Designing a minibinder against a bacterial putative pre-16S rRNA nuclease

The surface covered by the binder was formed mainly by two helices near the C-terminus of the target, a bacterial putative pre-16S rRNA nuclease, together with a loop and a short stretch of strand from earlier in the chain. It offered exposed valines and leucines, bordered by polar and charged side chains.

Target sequence: MRIAALDVGEARIGVAVSDELGITAQGLGVVRRVGGRRDLEALAALLTPYAPSRLVVGLPLDMRGTEGAAAVRVRAFAERAAAHLALPLEFWDERLTTVAAERVLLEADMSRRRRREVVDKVAATLILQGYLARQP

Starting binder, 71 residues: HEVRVRIRVRRPLTEAQRRFVEALVRYYSEIFGRPLEVIFTPDGEVIIRVPPSGKAERILETLRRIIRELF

Predicted structure:
């Protein structure tokens, strides 16, 4: 059974899916946000062919492990997305990935818009990979 | 012996890019409990290697795909 994961940003949503065994994650694509239902429809178009059984969304918690404004917005979007896709929803604490700080440096070093979208897709992949490692 | 993948990147990696690849490899090493090693060659290639296991080739292919897509 495949699991899908999202890295929800203000401008873009990175999307990843697992293999059928739930061992490794791969990046699937990026949704450029235009707002409203169009974002949800674009997400469904990417995910429907893979028939995922669960949606995992990274939560950007603050340094104290609490939900700030960004986390609240991500949660609100994730709930709408899960409802639209008719999938169970689970959140993943993004602070658990050891590459988070290096992502910031990589993004500062990037010189092309396409590479920034690839970084967003990779972020979703790493969220999903961490989630899969927690599973038995 | 060991299993490895050799990854050709478009241009030699910058310091920030190498640090990201090192962090990425460490992340997967911790997740799968395997000692993954990364080497940056003078020719601008990335070599990742790991002792053989049932998951070794899958892990290496996943990392190859990520790095190729980024660089």
């Amino acid at each position: 059974m495949r699991i899908a994961a999202l890295d929800v940003g203000e401008a873009r949503i990175g999307v990843a899916v697992s293999d059928e065994l739930g061992i490794t994650a791969q990046g699937l694509g990026v949704v450029r946000r235009v707002g409203g239902r169009r974002d949800l429809e674009a997400l469904a178009a990417l995910l429907t062919p893979y028939a995922p059984s669960r949606l995992v969304v990274g939560l950007p918690l603050d340094m104290r492990g609490t939900e700030g404004a960004a986390a609240v917005r991500v949660r609100a979007f994730a709930e709408r997305a899960a409802a639209h896709l008719a999938l169970p929803l689970e959140f993943w604490d993004e602070r658990l990935t050891t590459v988070a700080a290096e992502r910031v440096l990589l993004e500062a070093d990037m010189s092309r818009r396409r590479r920034r979208e690839v970084v967003d897709k990779v972020a979703a992949t790493l969220i999903l990979q961490g989630y899969l490692a927690r599973q038995p | 012996h060991e299993v490895r993948v050799r990854i050709r990147v478009r241009r030699p990696l910058t310091e920030a890019q190498r640090r990201f690849v090192e962090a990425l490899v460490r992340y997967y090493s911790e997740i799968f409990g395997r000692p993954l090693e990364v080497i940056f060659t003078p020719d601008g290639e990335v070599i990742i290697r790991v002792p053989p296991s049932g998951k070794a080739e899958r892990i290496l292919e996943t990392l190859r795909r990520i790095i190729r897509e980024l660089f």

All structures and binding changes here were computed from predicted interfaces, and none was measured.

The starting binder met this surface with two helices. The first carried Phe20, Leu24, Tyr27, Tyr28 and Ile31 against the target's helices. The second ran from the loop around target Ile23 to a patch of target valines, Val118, Val119 and Val122. Each step edited the best design so far, which I call the reference, and was judged against it.

Step 1. With Q17E, the modelled complex seemed about as tightly bound as before. Gln17, in the binder's first helix, had only grazed target Leu106 and Asp109, and the glutamate found no lasting partner. Binder Ala16 lost its contact with target Asp109, apparently at little cost. The starting design remained the reference.

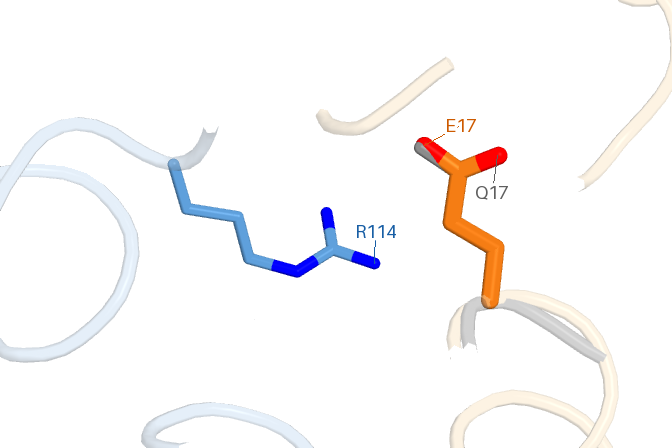
Q17E near target Arg114, with the old binder laid onto the new pose; close-ups show the old side chain in gray, the new one in orange and target residues in blue. The close-ups each come from a single predicted structure, whose polar contacts are dashed; the description keeps to bonds found in a majority of the models.

Step 2. When R10N was made, the binder was predicted to bind about equally well. Arg10, in a binder loop, had sat near the like charge of target Arg115. Asparagine removed that pairing but formed no consistent contact, which suggested that any repulsion had been minor. The edit was not kept.

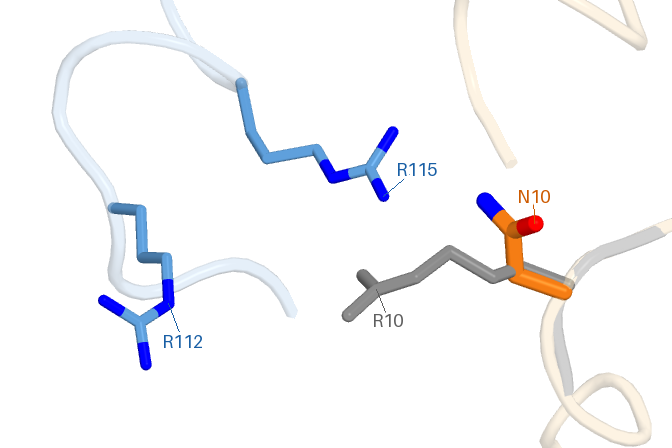
R10N, shown with target Arg112 and Arg115.

Step 3. The computed outcome of Y28F was no real change in binding. Binder Tyr28 had rested against target Leu126 and Gln129 and hydrogen-bonded to the latter. Phenylalanine, lacking the hydroxyl, kept the packing and lost the bond, while a few contacts shifted elsewhere. The ring alone therefore seemed sufficient, but the reference kept its tyrosine.

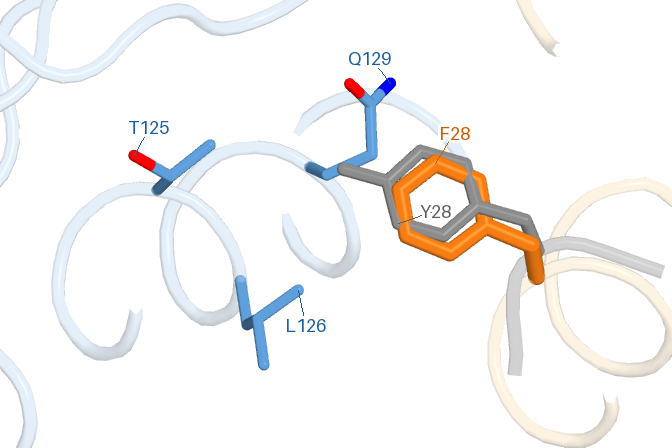
Y28F, shown with target Thr125, Leu126 and Gln129.

Step 4. Introducing A16G+Y28F lowered predicted binding sharply. Binder Phe28 packed as in step 3, where it had been harmless, so suspicion fell on the glycine. Binder Ala16 had leaned on target Asp109, whereas Gly16 only brushed that residue and target Leu105. Glycine also favors helices less than alanine does and may have loosened the start of the first helix. Both edits were dropped.

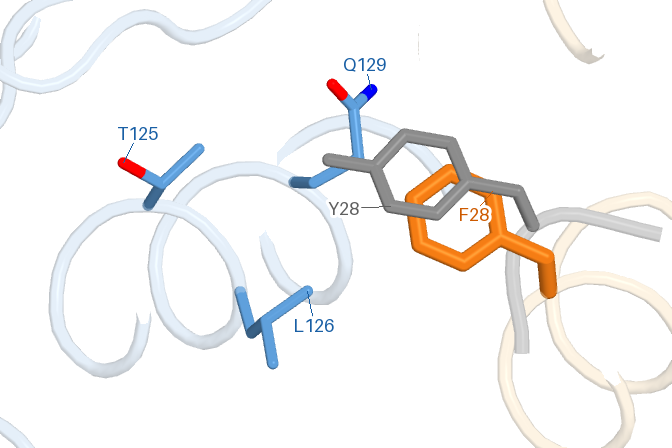
The Y28F edit of A16G+Y28F, with target Thr125, Leu126 and Gln129.

Step 5. L24F+L70F was likely a major setback. Binder Leu24 had touched target Leu126, and binder Leu70, on the second helix, had covered the three target valines. The variant could not be placed reliably, leaving no new contacts to read. The rings may have been too bulky, although this pair could not show which was responsible. Neither was kept.

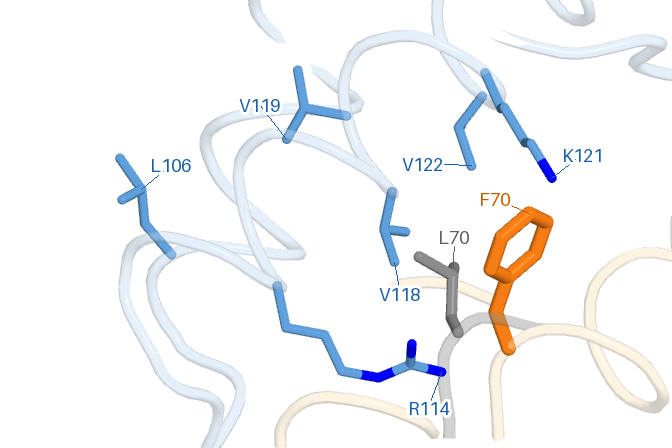
L70F among target Leu106, Val118, Val119 and Val122.

Step 6. Under Y28T+R58T, predicted affinity went down steeply. The edits removed the binder's ring from target Leu126 and Gln129, along with a second-helix arginine that had formed a salt bridge with target Asp19 and lain against Ile23 and Thr24. No trustworthy pose emerged. Threonine was plausibly too short for one or both jobs, and the pair was discarded.

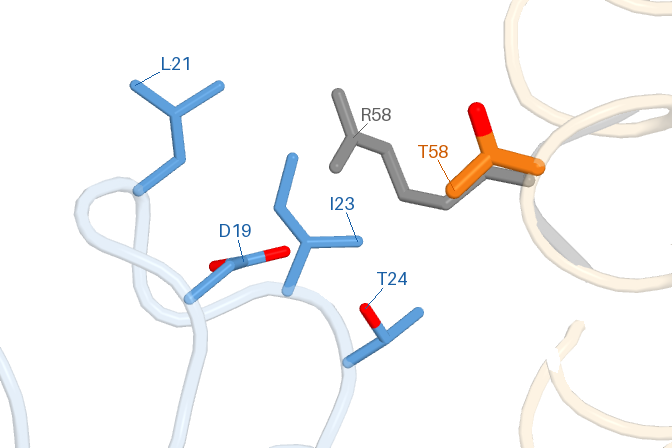
R58T laid onto the earlier design's pose, with target Asp19, Leu21, Ile23 and Thr24.

Step 7. With R10D+L70E, the modelled complex seemed far more loosely bound. Its geometry was too uncertain to tell whether binder Asp10 could pair with target Arg115. Since position 10 had tolerated asparagine, the likelier problem was a charged glutamate replacing binder Leu70 against the target's valines, where shedding water would be costly. Neither edit was tested alone, and neither was kept.

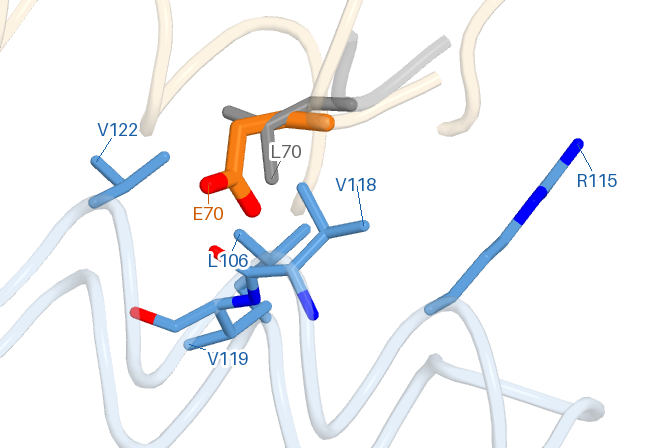
L70E laid onto the earlier design's pose, with target Leu106, Arg115, Val118, Val119 and Val122.

Step 8. When I66V+E69R was made, the binder was expected to bind much worse. On its second helix, Ile66 had contacted target Val122 and Glu69 had formed a salt bridge with target Lys121. Valine offered less nonpolar surface, and arginine would have faced a like charge. Without a dependable pose, both explanations remained inferences. The reference stood.

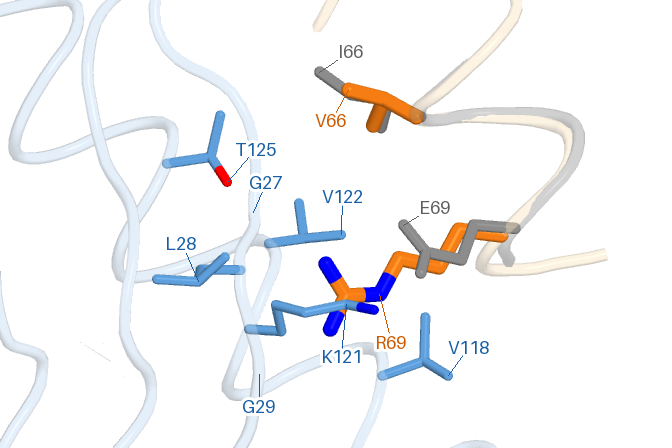
I66V+E69R laid onto the earlier design's pose, with target Val118, Lys121, Val122 and Thr125.

Step 9. The outcome of L24F alone was a large predicted loss of binding. Binder Leu24 had fitted against target Leu126, while the phenylalanine variant found no convincing placement, perhaps because the rigid ring crowded the interface. This edit, also rejected, was enough to account for step 5, so the effect of L70F remained unknown.

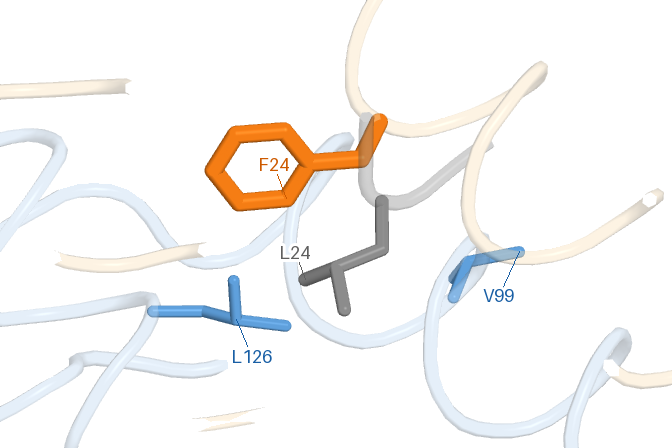
L24F, shown with target Val99 and Leu126.

Step 10. Introducing I31E greatly lowered computed binding. Ile31, late in the binder's first helix, had lain against target Gln129 and Ala133. Neither offered a positive charge to compensate a carboxylate, so a nonpolar side chain probably suited them better. The variant's pose was unreliable, and the isoleucine stayed.

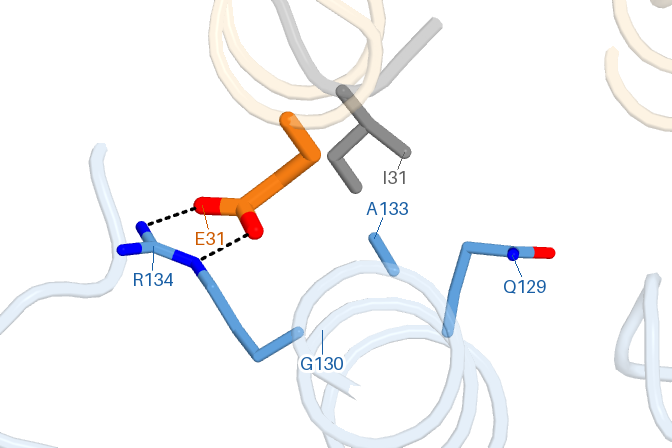
I31E, shown with target Gln129, Gly130, Ala133 and Arg134.

Step 11. T62A+E69D was likely an improvement. On the binder's second helix, Thr62 had only skimmed target Thr24 and Ala25, whereas Ala62 settled against Thr24. Binder Asp69 kept the salt bridge to target Lys121 with one less methylene. The smaller side chains may have let the helix sit more snugly, though their contributions could not be separated. This design became the reference.

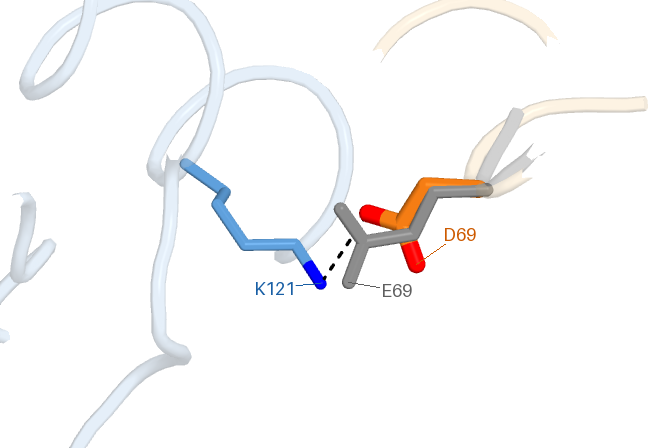
E69D beside target Lys121, with the old binder laid onto the new pose.

Step 12. Under Y28W+L70A, modelled affinity fell a long way. Binder Trp28 contacted target Leu126 and Gln129 but lacked the tyrosine's hydrogen bond. Binder Leu70 had pressed on target Val118 and Val122, whereas alanine scarcely reached Met110, Arg114 and Val118. Lost nonpolar packing was a plausible cause, though the larger ring could have contributed. A new salt bridge from binder Arg19 to target Glu102 did not compensate, and the pair was dropped.

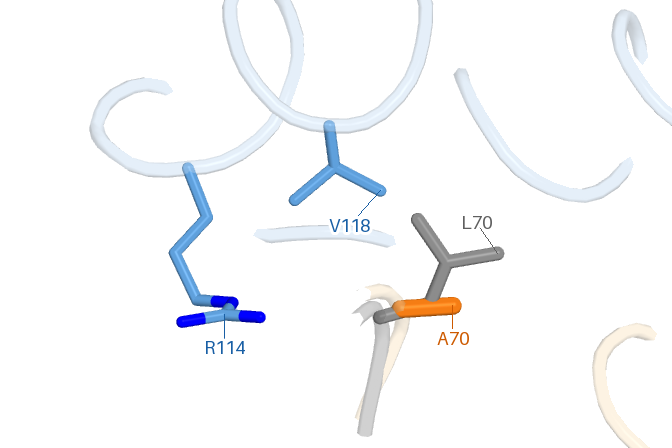
L70A near target Arg114 and Val118, with the old binder laid onto the new pose.

Step 13. With F20H+R65S, the predicted complex seemed much more loosely bound. In the current reference, binder Phe20 lay across target Val104, Glu107 and Ala108. The more polar histidine hydrogen-bonded to Glu107 but gave up the other two. On the second helix, serine lost the hydrogen bond and packing that binder Arg65 had made with target Gln26, and binder Leu70 left target Val118. Either edit could have done the damage, and neither was kept.

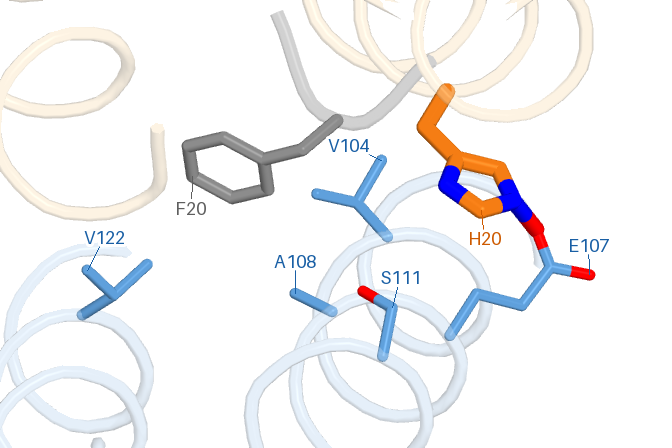
F20H among target Val104, Glu107, Ala108, Ser111 and Val122.

Step 14. When L70V was made, the binder was predicted to bind better. Leucine had touched target Val118 and Val122, and valine retained only Val118, while binder Asp69 gained packing against target Lys121. These contacts did not fully explain the gain, but a compact, still nonpolar residue may have fitted the end of the helix better. L70V joined the reference.

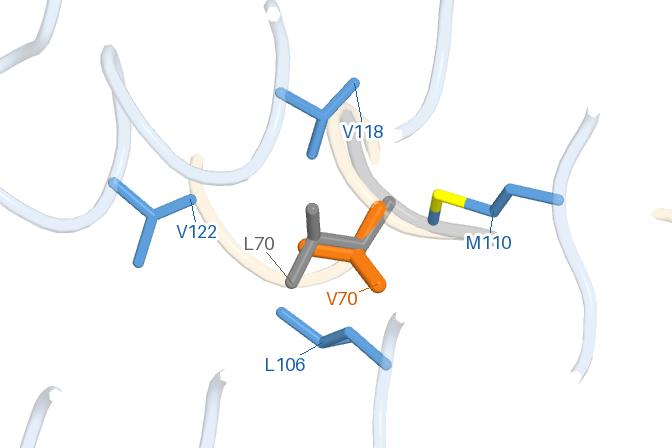
L70V with target Leu106, Met110, Val118 and Val122, the old binder laid onto the new pose.

Step 15. The outcome of R11G+Q17E was a predicted gain in binding. In the binder's loop, Arg11 had lacked a stable partner, and Gly11 just brushed target Arg113. Binder Gln17 had grazed target Asp109, but Glu17 packed against Ser111 and formed a salt bridge with Arg113. Binder Arg10 added a backbone hydrogen bond to that arginine, Leu24 met target Val104, and Arg58 paired with target Glu20. Q17E had been neutral in step 1, so any benefit from it presumably depended on the glycine or the intervening edits. Both edits were carried forward.

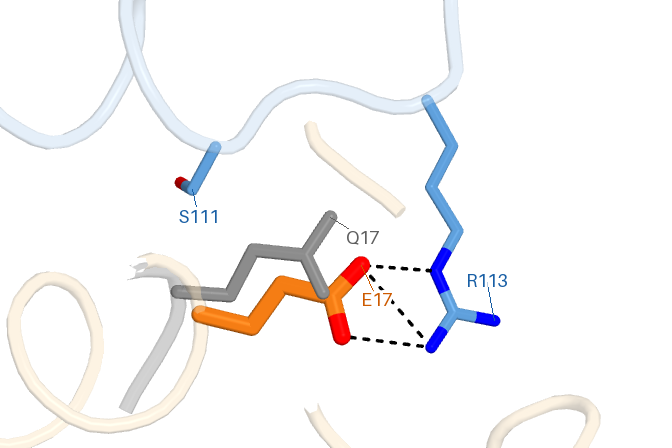
Q17E with target Ser111 and Arg113, the old binder laid onto the new pose.

Step 16. Introducing Y27L lowered expected binding severely. Binder Tyr27 had spanned both target helices, touching Ala100, Ala101, Val104, Leu126 and Gln129. Leucine kept the nonpolar partners but missed Gln129. Among other shifts, binder Ile31 left target Ala133 and binder Glu17 left target Ser111. The ring's reach may have helped seat the whole first helix, and the tyrosine stayed.

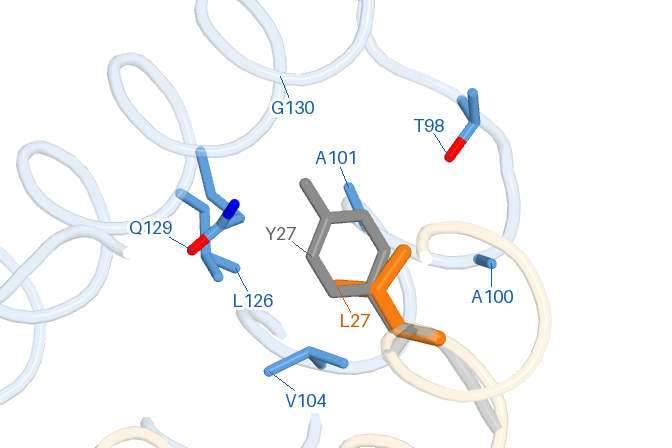
Y27L among target Ala100, Ala101, Val104, Leu126 and Gln129.

Step 17. D69E+V70L, which restored two starting residues, was likely a serious setback. In the reference, binder Asp69 and Val70 made backbone hydrogen bonds with target Arg114 and Arg113, respectively, and Val70 now nestled against target Ala108 and Arg112. Glu69 kept only the salt bridge to target Lys121, and Leu70 lay on target Leu106, Val118 and Val122. The pose shifted, breaking contacts with target Ser111 and Arg113, which suggested that the longer pair fitted poorly with binding to that loop. The reference was retained.

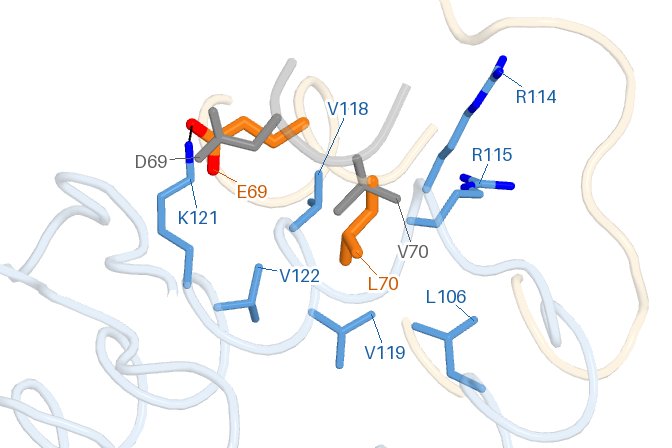
D69E+V70L with target Leu106, Arg114, Val118, Lys121 and Val122.

The best design was the one from step 15, carrying R11G+Q17E+T62A+E69D+L70V. It was predicted to bind far better than the start, with a confidently modelled interface.

Final binder: HEVRVRIRVRGPLTEAERRFVEALVRYYSEIFGRPLEVIFTPDGEVIIRVPPSGKAERILEALRRIIRDVF

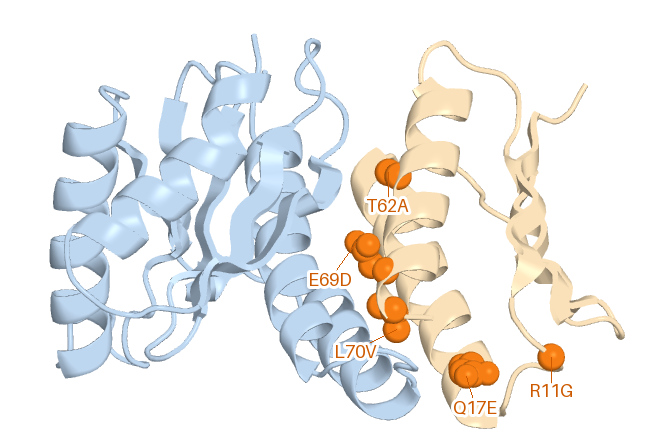
The whole final complex, with the target in pale blue, the binder in pale orange and side chains that differ from the start as orange spheres.

For this target, the predictions favored a largely nonpolar face on the binder's first helix: Phe20 over target Ala108, leucine at 24 against target Val104, tyrosine at 27 across both target helices, tyrosine or phenylalanine at 28 beside target Gln129, and isoleucine at 31 on target Ala133. On the second helix they favored compact residues, with Ala62 against target Thr24, Asp69 paired with target Lys121 and valine at 70. Binder Arg58, Arg65 and Ile66 also held contacts, though they, like Phe20, were only changed in pairs. Glu17, together with Gly11, suited the target's arginine-rich loop.

The clearest things to avoid were phenylalanine at binder position 24, leucine at 27 and glutamate at 31, followed by glycine at 16. Paired edits also argued, less directly, against a positive charge at 69, alanine or glutamate at 70, and lengthening both of those side chains together.